A lysine on an exposed loop, approached by several binder side chains, is the most distinctive residue of this site on beta-galactosidase subunit beta from Bacteria candidate phyla. The binder is a 94-residue minibinder. All structures and outcomes here are computed predictions, untested by experiment.

Target sequence: MIFDYIKNMDKYKNLNPRFEKAFAFIQTADLENLPVGKHMIEGDDIYASVTKYKTKTEGYLEAHVKYIDIQLITKGIEQIGFFGLEDQEIRDHYDDEKDIAFYFGDCEHLILQPGLFAIFFPKDLHKPGISVYSPVEVKKIVVKVRV

Starting binder: ELEASARREDDEIVVTITDPEYEQTYVLIVDESELSPGKPVPIKYLYVYDLDGNELPISDPAGTSSLYDAEVSVDDDGNIVVEFDDFEFVLELQ

That lysine is the target's Lys98, and the site extends across neighbouring strands and loops. Each step mutates the baseline, meaning the best design so far.

The first step, Y45D, replaces a binder strand tyrosine that has no steady target contact. Predicted affinity rises, and the variant becomes the baseline. Asp45 forms a salt bridge with the target's Lys98, which probably outweighs both its proximity to the acidic Asp95 and Glu97 and the loss of a hydrogen bond from binder Ser59.

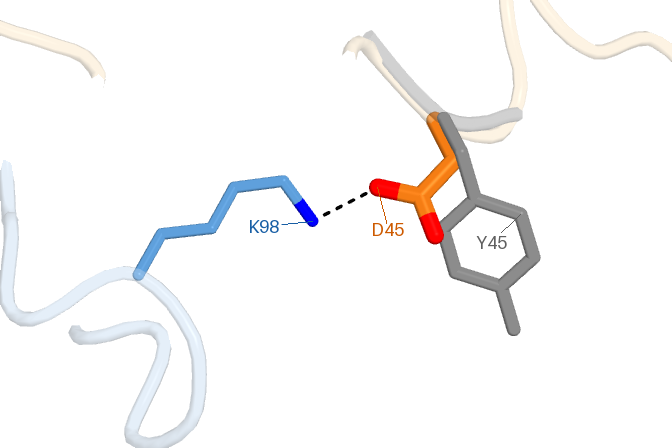
Y45D beside Lys98, with the old side chain gray, the new one orange and target residues blue. These views use one predicted model apiece and draw its polar contacts as dashes; a bond that most other predictions lack is treated as absent in the text.

Next come Y22F, E23K and D45P. Binder Tyr22 rests against the target's Lys52 and Tyr53 and hydrogen-bonds to Glu137, Glu23 touches Val36 and pairs with Lys52, and Asp45 pairs with Lys98. The predicted loss is large, and the baseline stays. No reliable binding pose emerges. Removing a hydroxyl and the acidic partners of both lysines could explain this, as could placing proline in a strand.

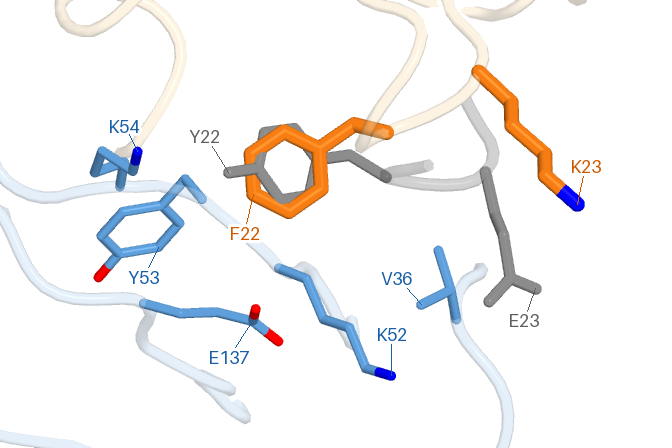
Y22F and E23K near the target's Val36, Lys52, Tyr53 and Glu137.

E21L, L46N and D60E alter a glutamate near the target's Glu137, a leucine grazing Lys98 and an aspartate whose backbone bonds to Glu62. Together they are predicted to be severely damaging and are discarded. The model cannot place this binder confidently, and the old contacts do not reveal why.

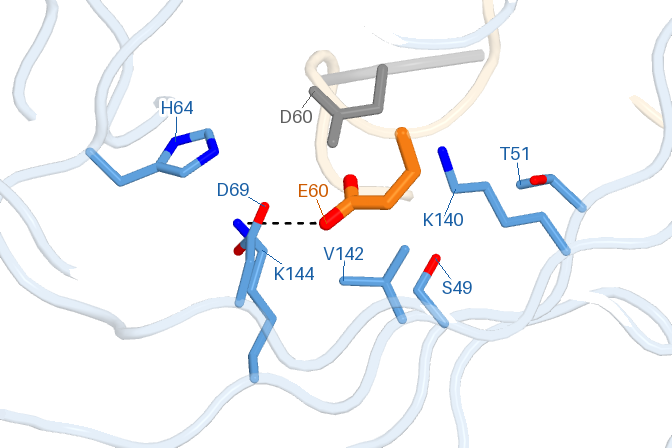
D60E with the target's Ser49, His64, Val142 and Lys144.

Y22K, S65A and D69A follow. Besides Tyr22, these replace binder helix residues that hydrogen-bond to the target's Lys56 (Ser65) and form a salt bridge with Arg91 (Asp69). Predicted affinity falls sharply, so the baseline holds. The pose is uncertain, plausibly because alanine supports neither polar contact and the new lysine would face the target's Lys52.

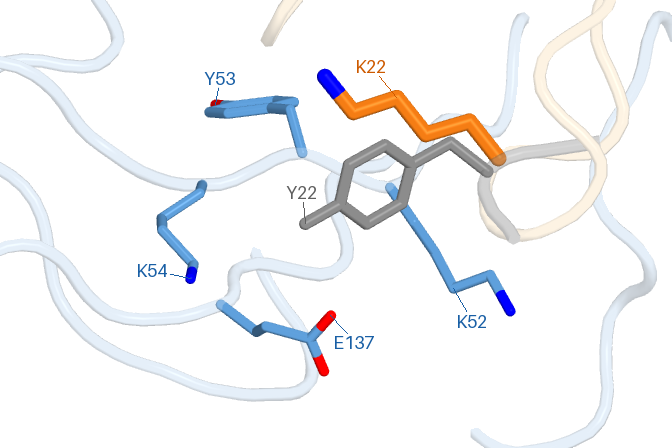
Y22K laid onto the earlier pose, beside the target's Lys52, Tyr53, Lys54 and Glu137.

In the step combining Y47K and E55Y, the outgoing binder tyrosine lies against the target's Lys98, while the glutamate only brushes Lys38. The modelled interaction gets much weaker, and neither mutation is kept. No dependable pose is found; losing the aromatic ring is one possible cause.

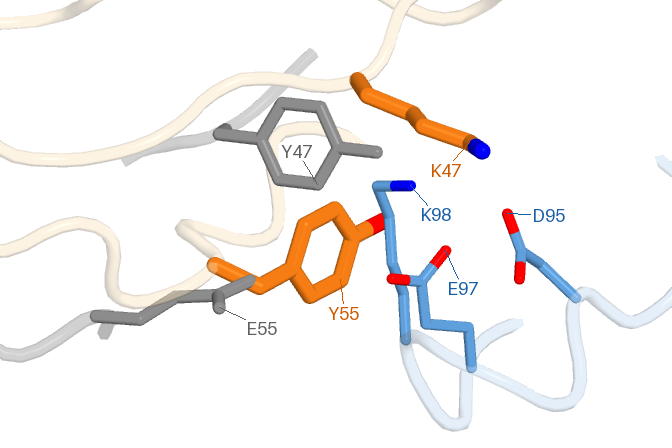
Y47K and E55Y laid onto the earlier pose, near the target's Asp95, Glu97 and Lys98.

L46A, L56R and Y68R change binder Leu46, which grazes the target's Lys98, Leu56, which covers Gly37 and Lys38, and Tyr68, which meets Phe102. A large predicted loss rules the set out. The complex is no longer confidently modelled, perhaps because charged arginines substitute poorly for nonpolar packing.

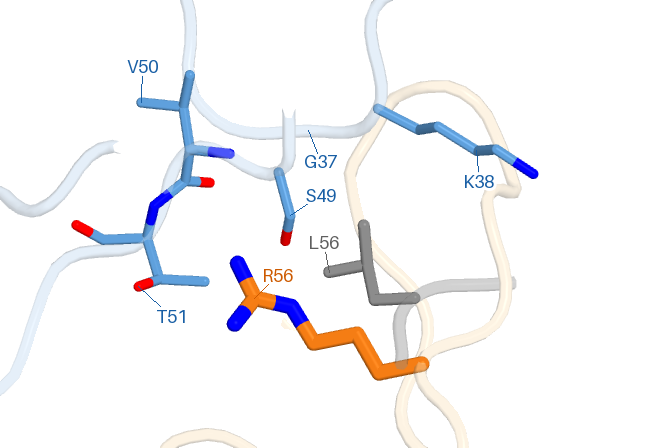
L56R laid onto the earlier pose, by the target's Gly37, Lys38 and Thr51.

T25I, L56I and T64A revisit Leu56 along with two threonines lacking steady target contacts. The combination is predicted to be advantageous and is carried forward. Ile56 packs against the target's Gly37 and Thr51. Binder Gln24 gains contacts with Val36, Thr51 and the Lys52 backbone, while Glu23 lets go of Val36 and Lys52. The branched isoleucine may fit this strand surface better, but its contribution is not isolated.

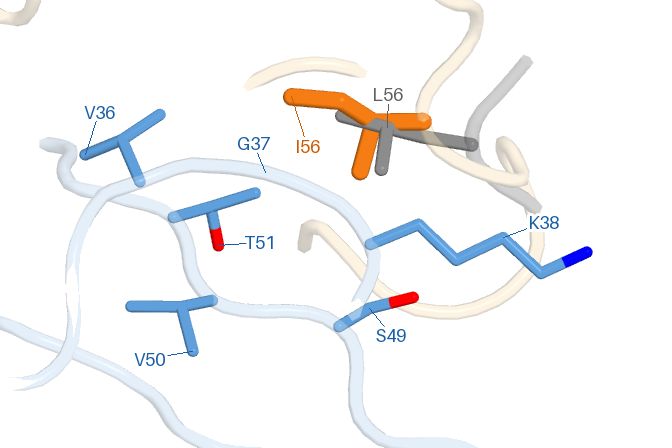
L56I among the target's Val36, Gly37, Lys38 and Thr51.

The next pair is L46H and V74E. Binder Leu46 now bonds through its backbone to the target's Lys98, and Val74 has no steady contact. Predicted affinity increases, giving a new baseline. His46 preserves the backbone bond, and Glu74 makes no lasting contact. Binder Tyr68 newly reaches the target's Asp95 and Ile100, although binder Tyr47 loosens from Lys98, so the benefit may be indirect.

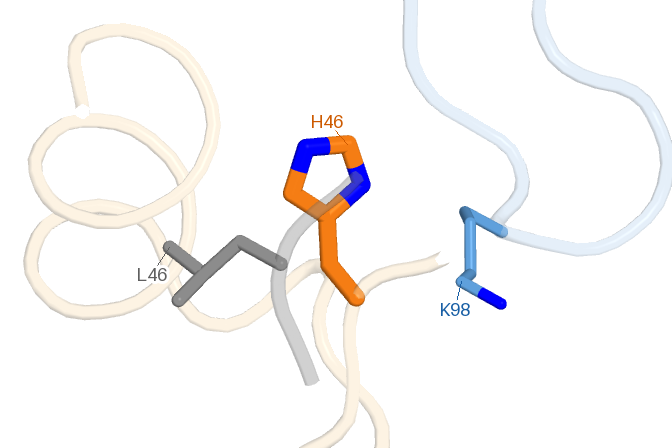
L46H next to the target's Lys98.

E21S, Q24N and I58V each shorten a binder side chain. Glu21 sits near the target's Glu137, Gln24 contacts Val36, Thr51 and the Lys52 backbone, and Ile58 leans on Lys98. Predicted affinity decreases, and the variant is dropped. Val58 still meets Lys98 and Glu23 regains its contacts, but Ser21 and Asn24 only skim Lys52. Asparagine may be too short to do the glutamine's job.

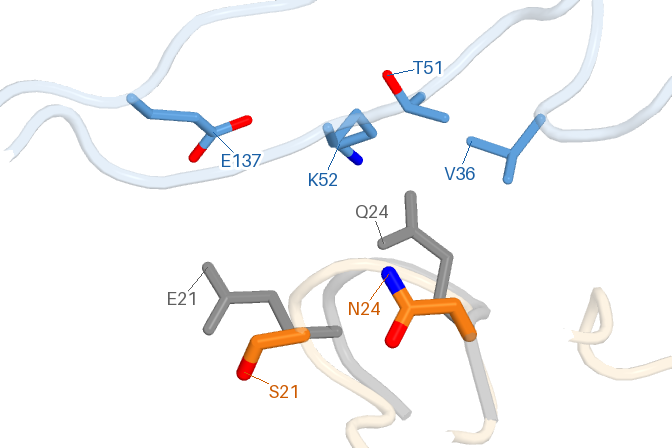
Q24N and E21S with the target's Val36, Thr51, Lys52 and Glu137.

Q24D, E55I and S59W replace that same glutamine, the glutamate brushing the target's Lys38 and a serine hydrogen-bonded to Lys144. The result is a heavy predicted loss, leaving the baseline unchanged. With no trustworthy pose, the shorter reach at position 24 and the bulk of tryptophan are only candidate explanations.

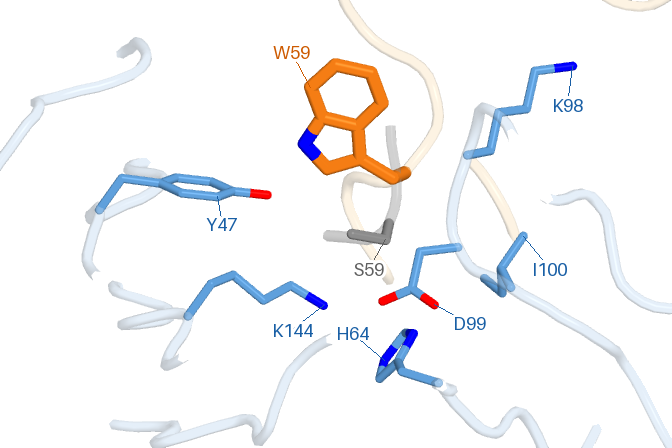
S59W amid the target's Tyr47, His64, Lys98, Ile100 and Lys144.

I58V is then made alone, trimming the isoleucine that lies against the target's Lys98. It is predicted to be tolerated, with essentially no change, and is not adopted. Valine keeps the contact, suggesting that the earlier loss involving I58V came from E21S, Q24N or both.

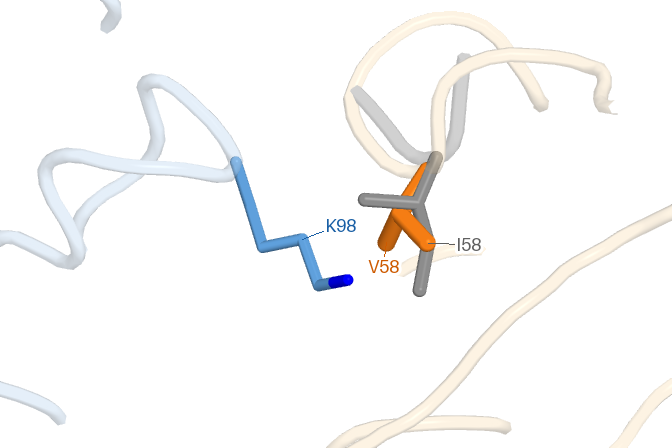
I58V against the target's Lys98.

P42R, I43S and G63Q change binder residues with no steady hold on the target. The modelled interaction gets stronger, and all three enter the baseline. Arg42 forms a salt bridge with the target's Asp92 despite nearby Arg91, Gln63 packs on Tyr53 and bonds to the Lys52 backbone, and Ser43 makes no stable contact. Binder Glu23 also recovers its salt bridge. The longer polar side chains probably help by reaching additional partners.

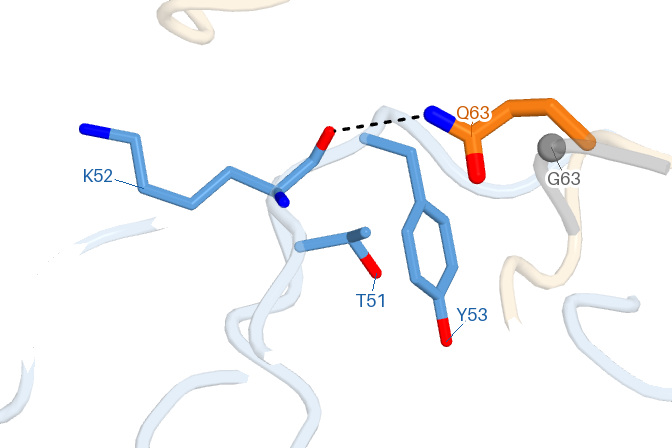
G63Q beside the target's Thr51, Lys52 and Tyr53.

I56V, D60R and D69F come next. Binder Ile56 covers the target's Gly37 and Thr51, Asp60 now hydrogen-bonds to Tyr47 and Ser49 and pairs with Lys144, and Asp69 contacts Tyr60 and Arg91. Predicted affinity falls steeply, and the set is rejected. The binder has no convincing placement, consistent with removing acids that face positive target residues.

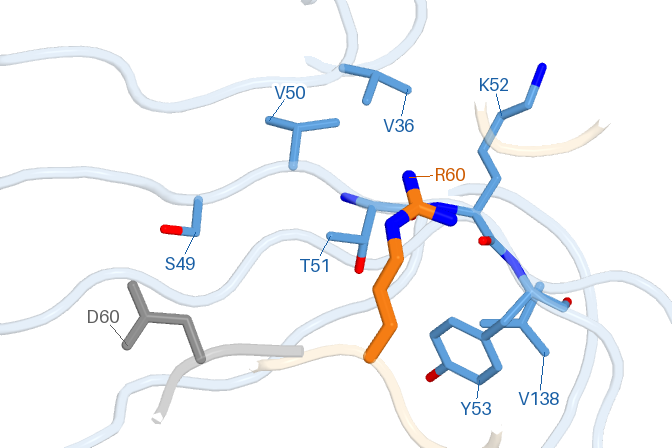
D60R laid onto the earlier pose, near the target's Ser49, Thr51 and Tyr53.

Y22W and Y47D exchange two binder tyrosines, the first packed against the target's Lys52, Tyr53, Lys54 and Glu137, the second now scarcely touching Lys98. This is predicted to be strongly damaging, so both tyrosines stay. Trp22 keeps the same partners and Asp47 even gains a salt bridge with Lys98, so the contacts do not explain the loss.

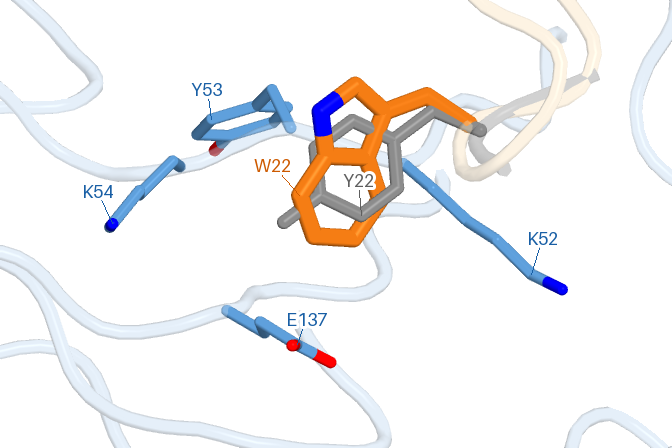
Y22W with the target's Lys52, Tyr53, Lys54 and Glu137.

Y47E changes only the binder tyrosine at the edge of the target's Lys98. Predicted affinity decreases greatly, and the baseline stands. Glu47 finds no steady partner, and binder Glu23 and Arg42 lose their salt bridges. Since lysine, aspartate and glutamate here all accompany large predicted losses, the ring may support the binder's own shape.

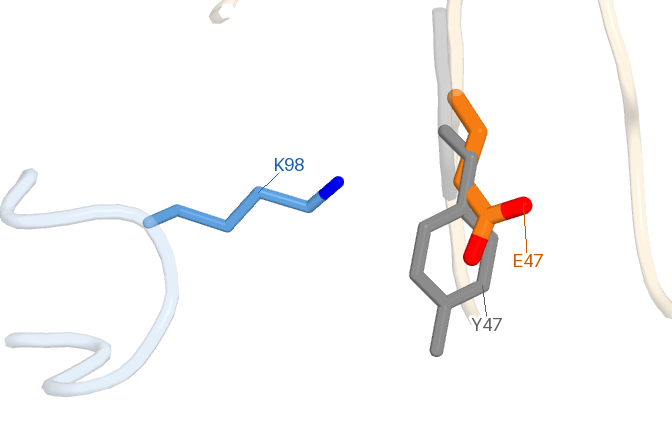
Y47E near the target's Lys98.

Y22N, P57D and S59K replace the packed Tyr22, a proline resting on the target's Lys38 and Tyr47, and a serine lightly touching a pocket that includes Lys98 and Lys144. A large predicted loss follows, and none is retained. The pose is unresolved; lost ring packing and a lysine placed among lysines may both contribute.

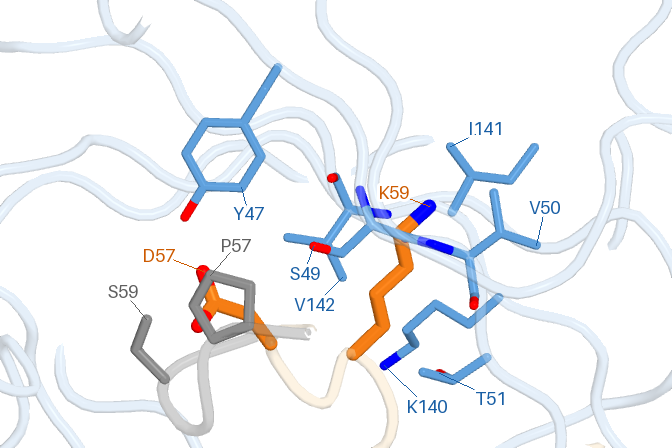
S59K and P57D laid onto the earlier pose, by the target's Tyr47, Ser49 and Val142.

The best design carries Y45D, T25I, L56I, T64A, L46H, V74E, P42R, I43S and G63Q. Its interface is confidently modelled, and its predicted affinity is far above that of the starting binder.

Final binder: ELEASARREDDEIVVTITDPEYEQIYVLIVDESELSPGKPVRSKDHYVYDLDGNEIPISDPAQASSLYDAEVSEDDDGNIVVEFDDFEFVLELQ

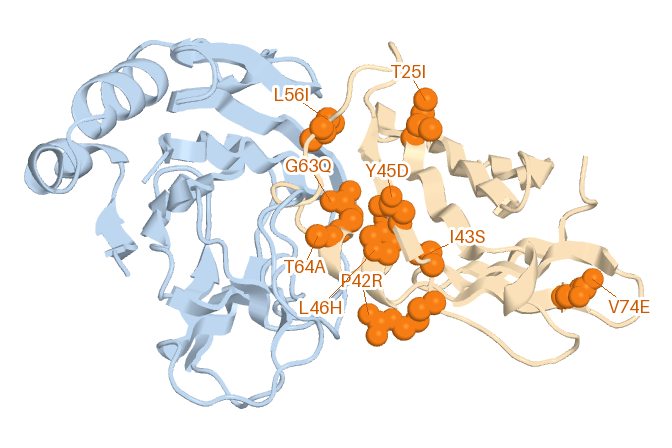
The final complex, with the target pale blue, the binder pale orange and side chains that differ from the start as orange spheres.

For this target, the predictions favor acids facing its basic residues: binder Asp45 at Lys98, Asp60 at Lys144, Asp69 at Arg91 and Glu23 at Lys52, with Arg42 offering the opposite charge to Asp92. They favor glutamines at binder positions 24 and 63, long enough to reach the target's Lys52 backbone. Packing comes from binder Tyr22 around the target's Tyr53, Tyr68 on Ile100 and Phe102, Ile56 on Gly37 and Thr51, Pro57 on Lys38 and Tyr47, and isoleucine or valine at position 58 on Lys98.

The predictions disfavor replacing binder Tyr47 with a charged residue, even one that gains a salt bridge. Shortening Gln24, adding positive charge beside the target's lysines and crowding binder position 59 also look unfavorable, although these changes occur only alongside other mutations.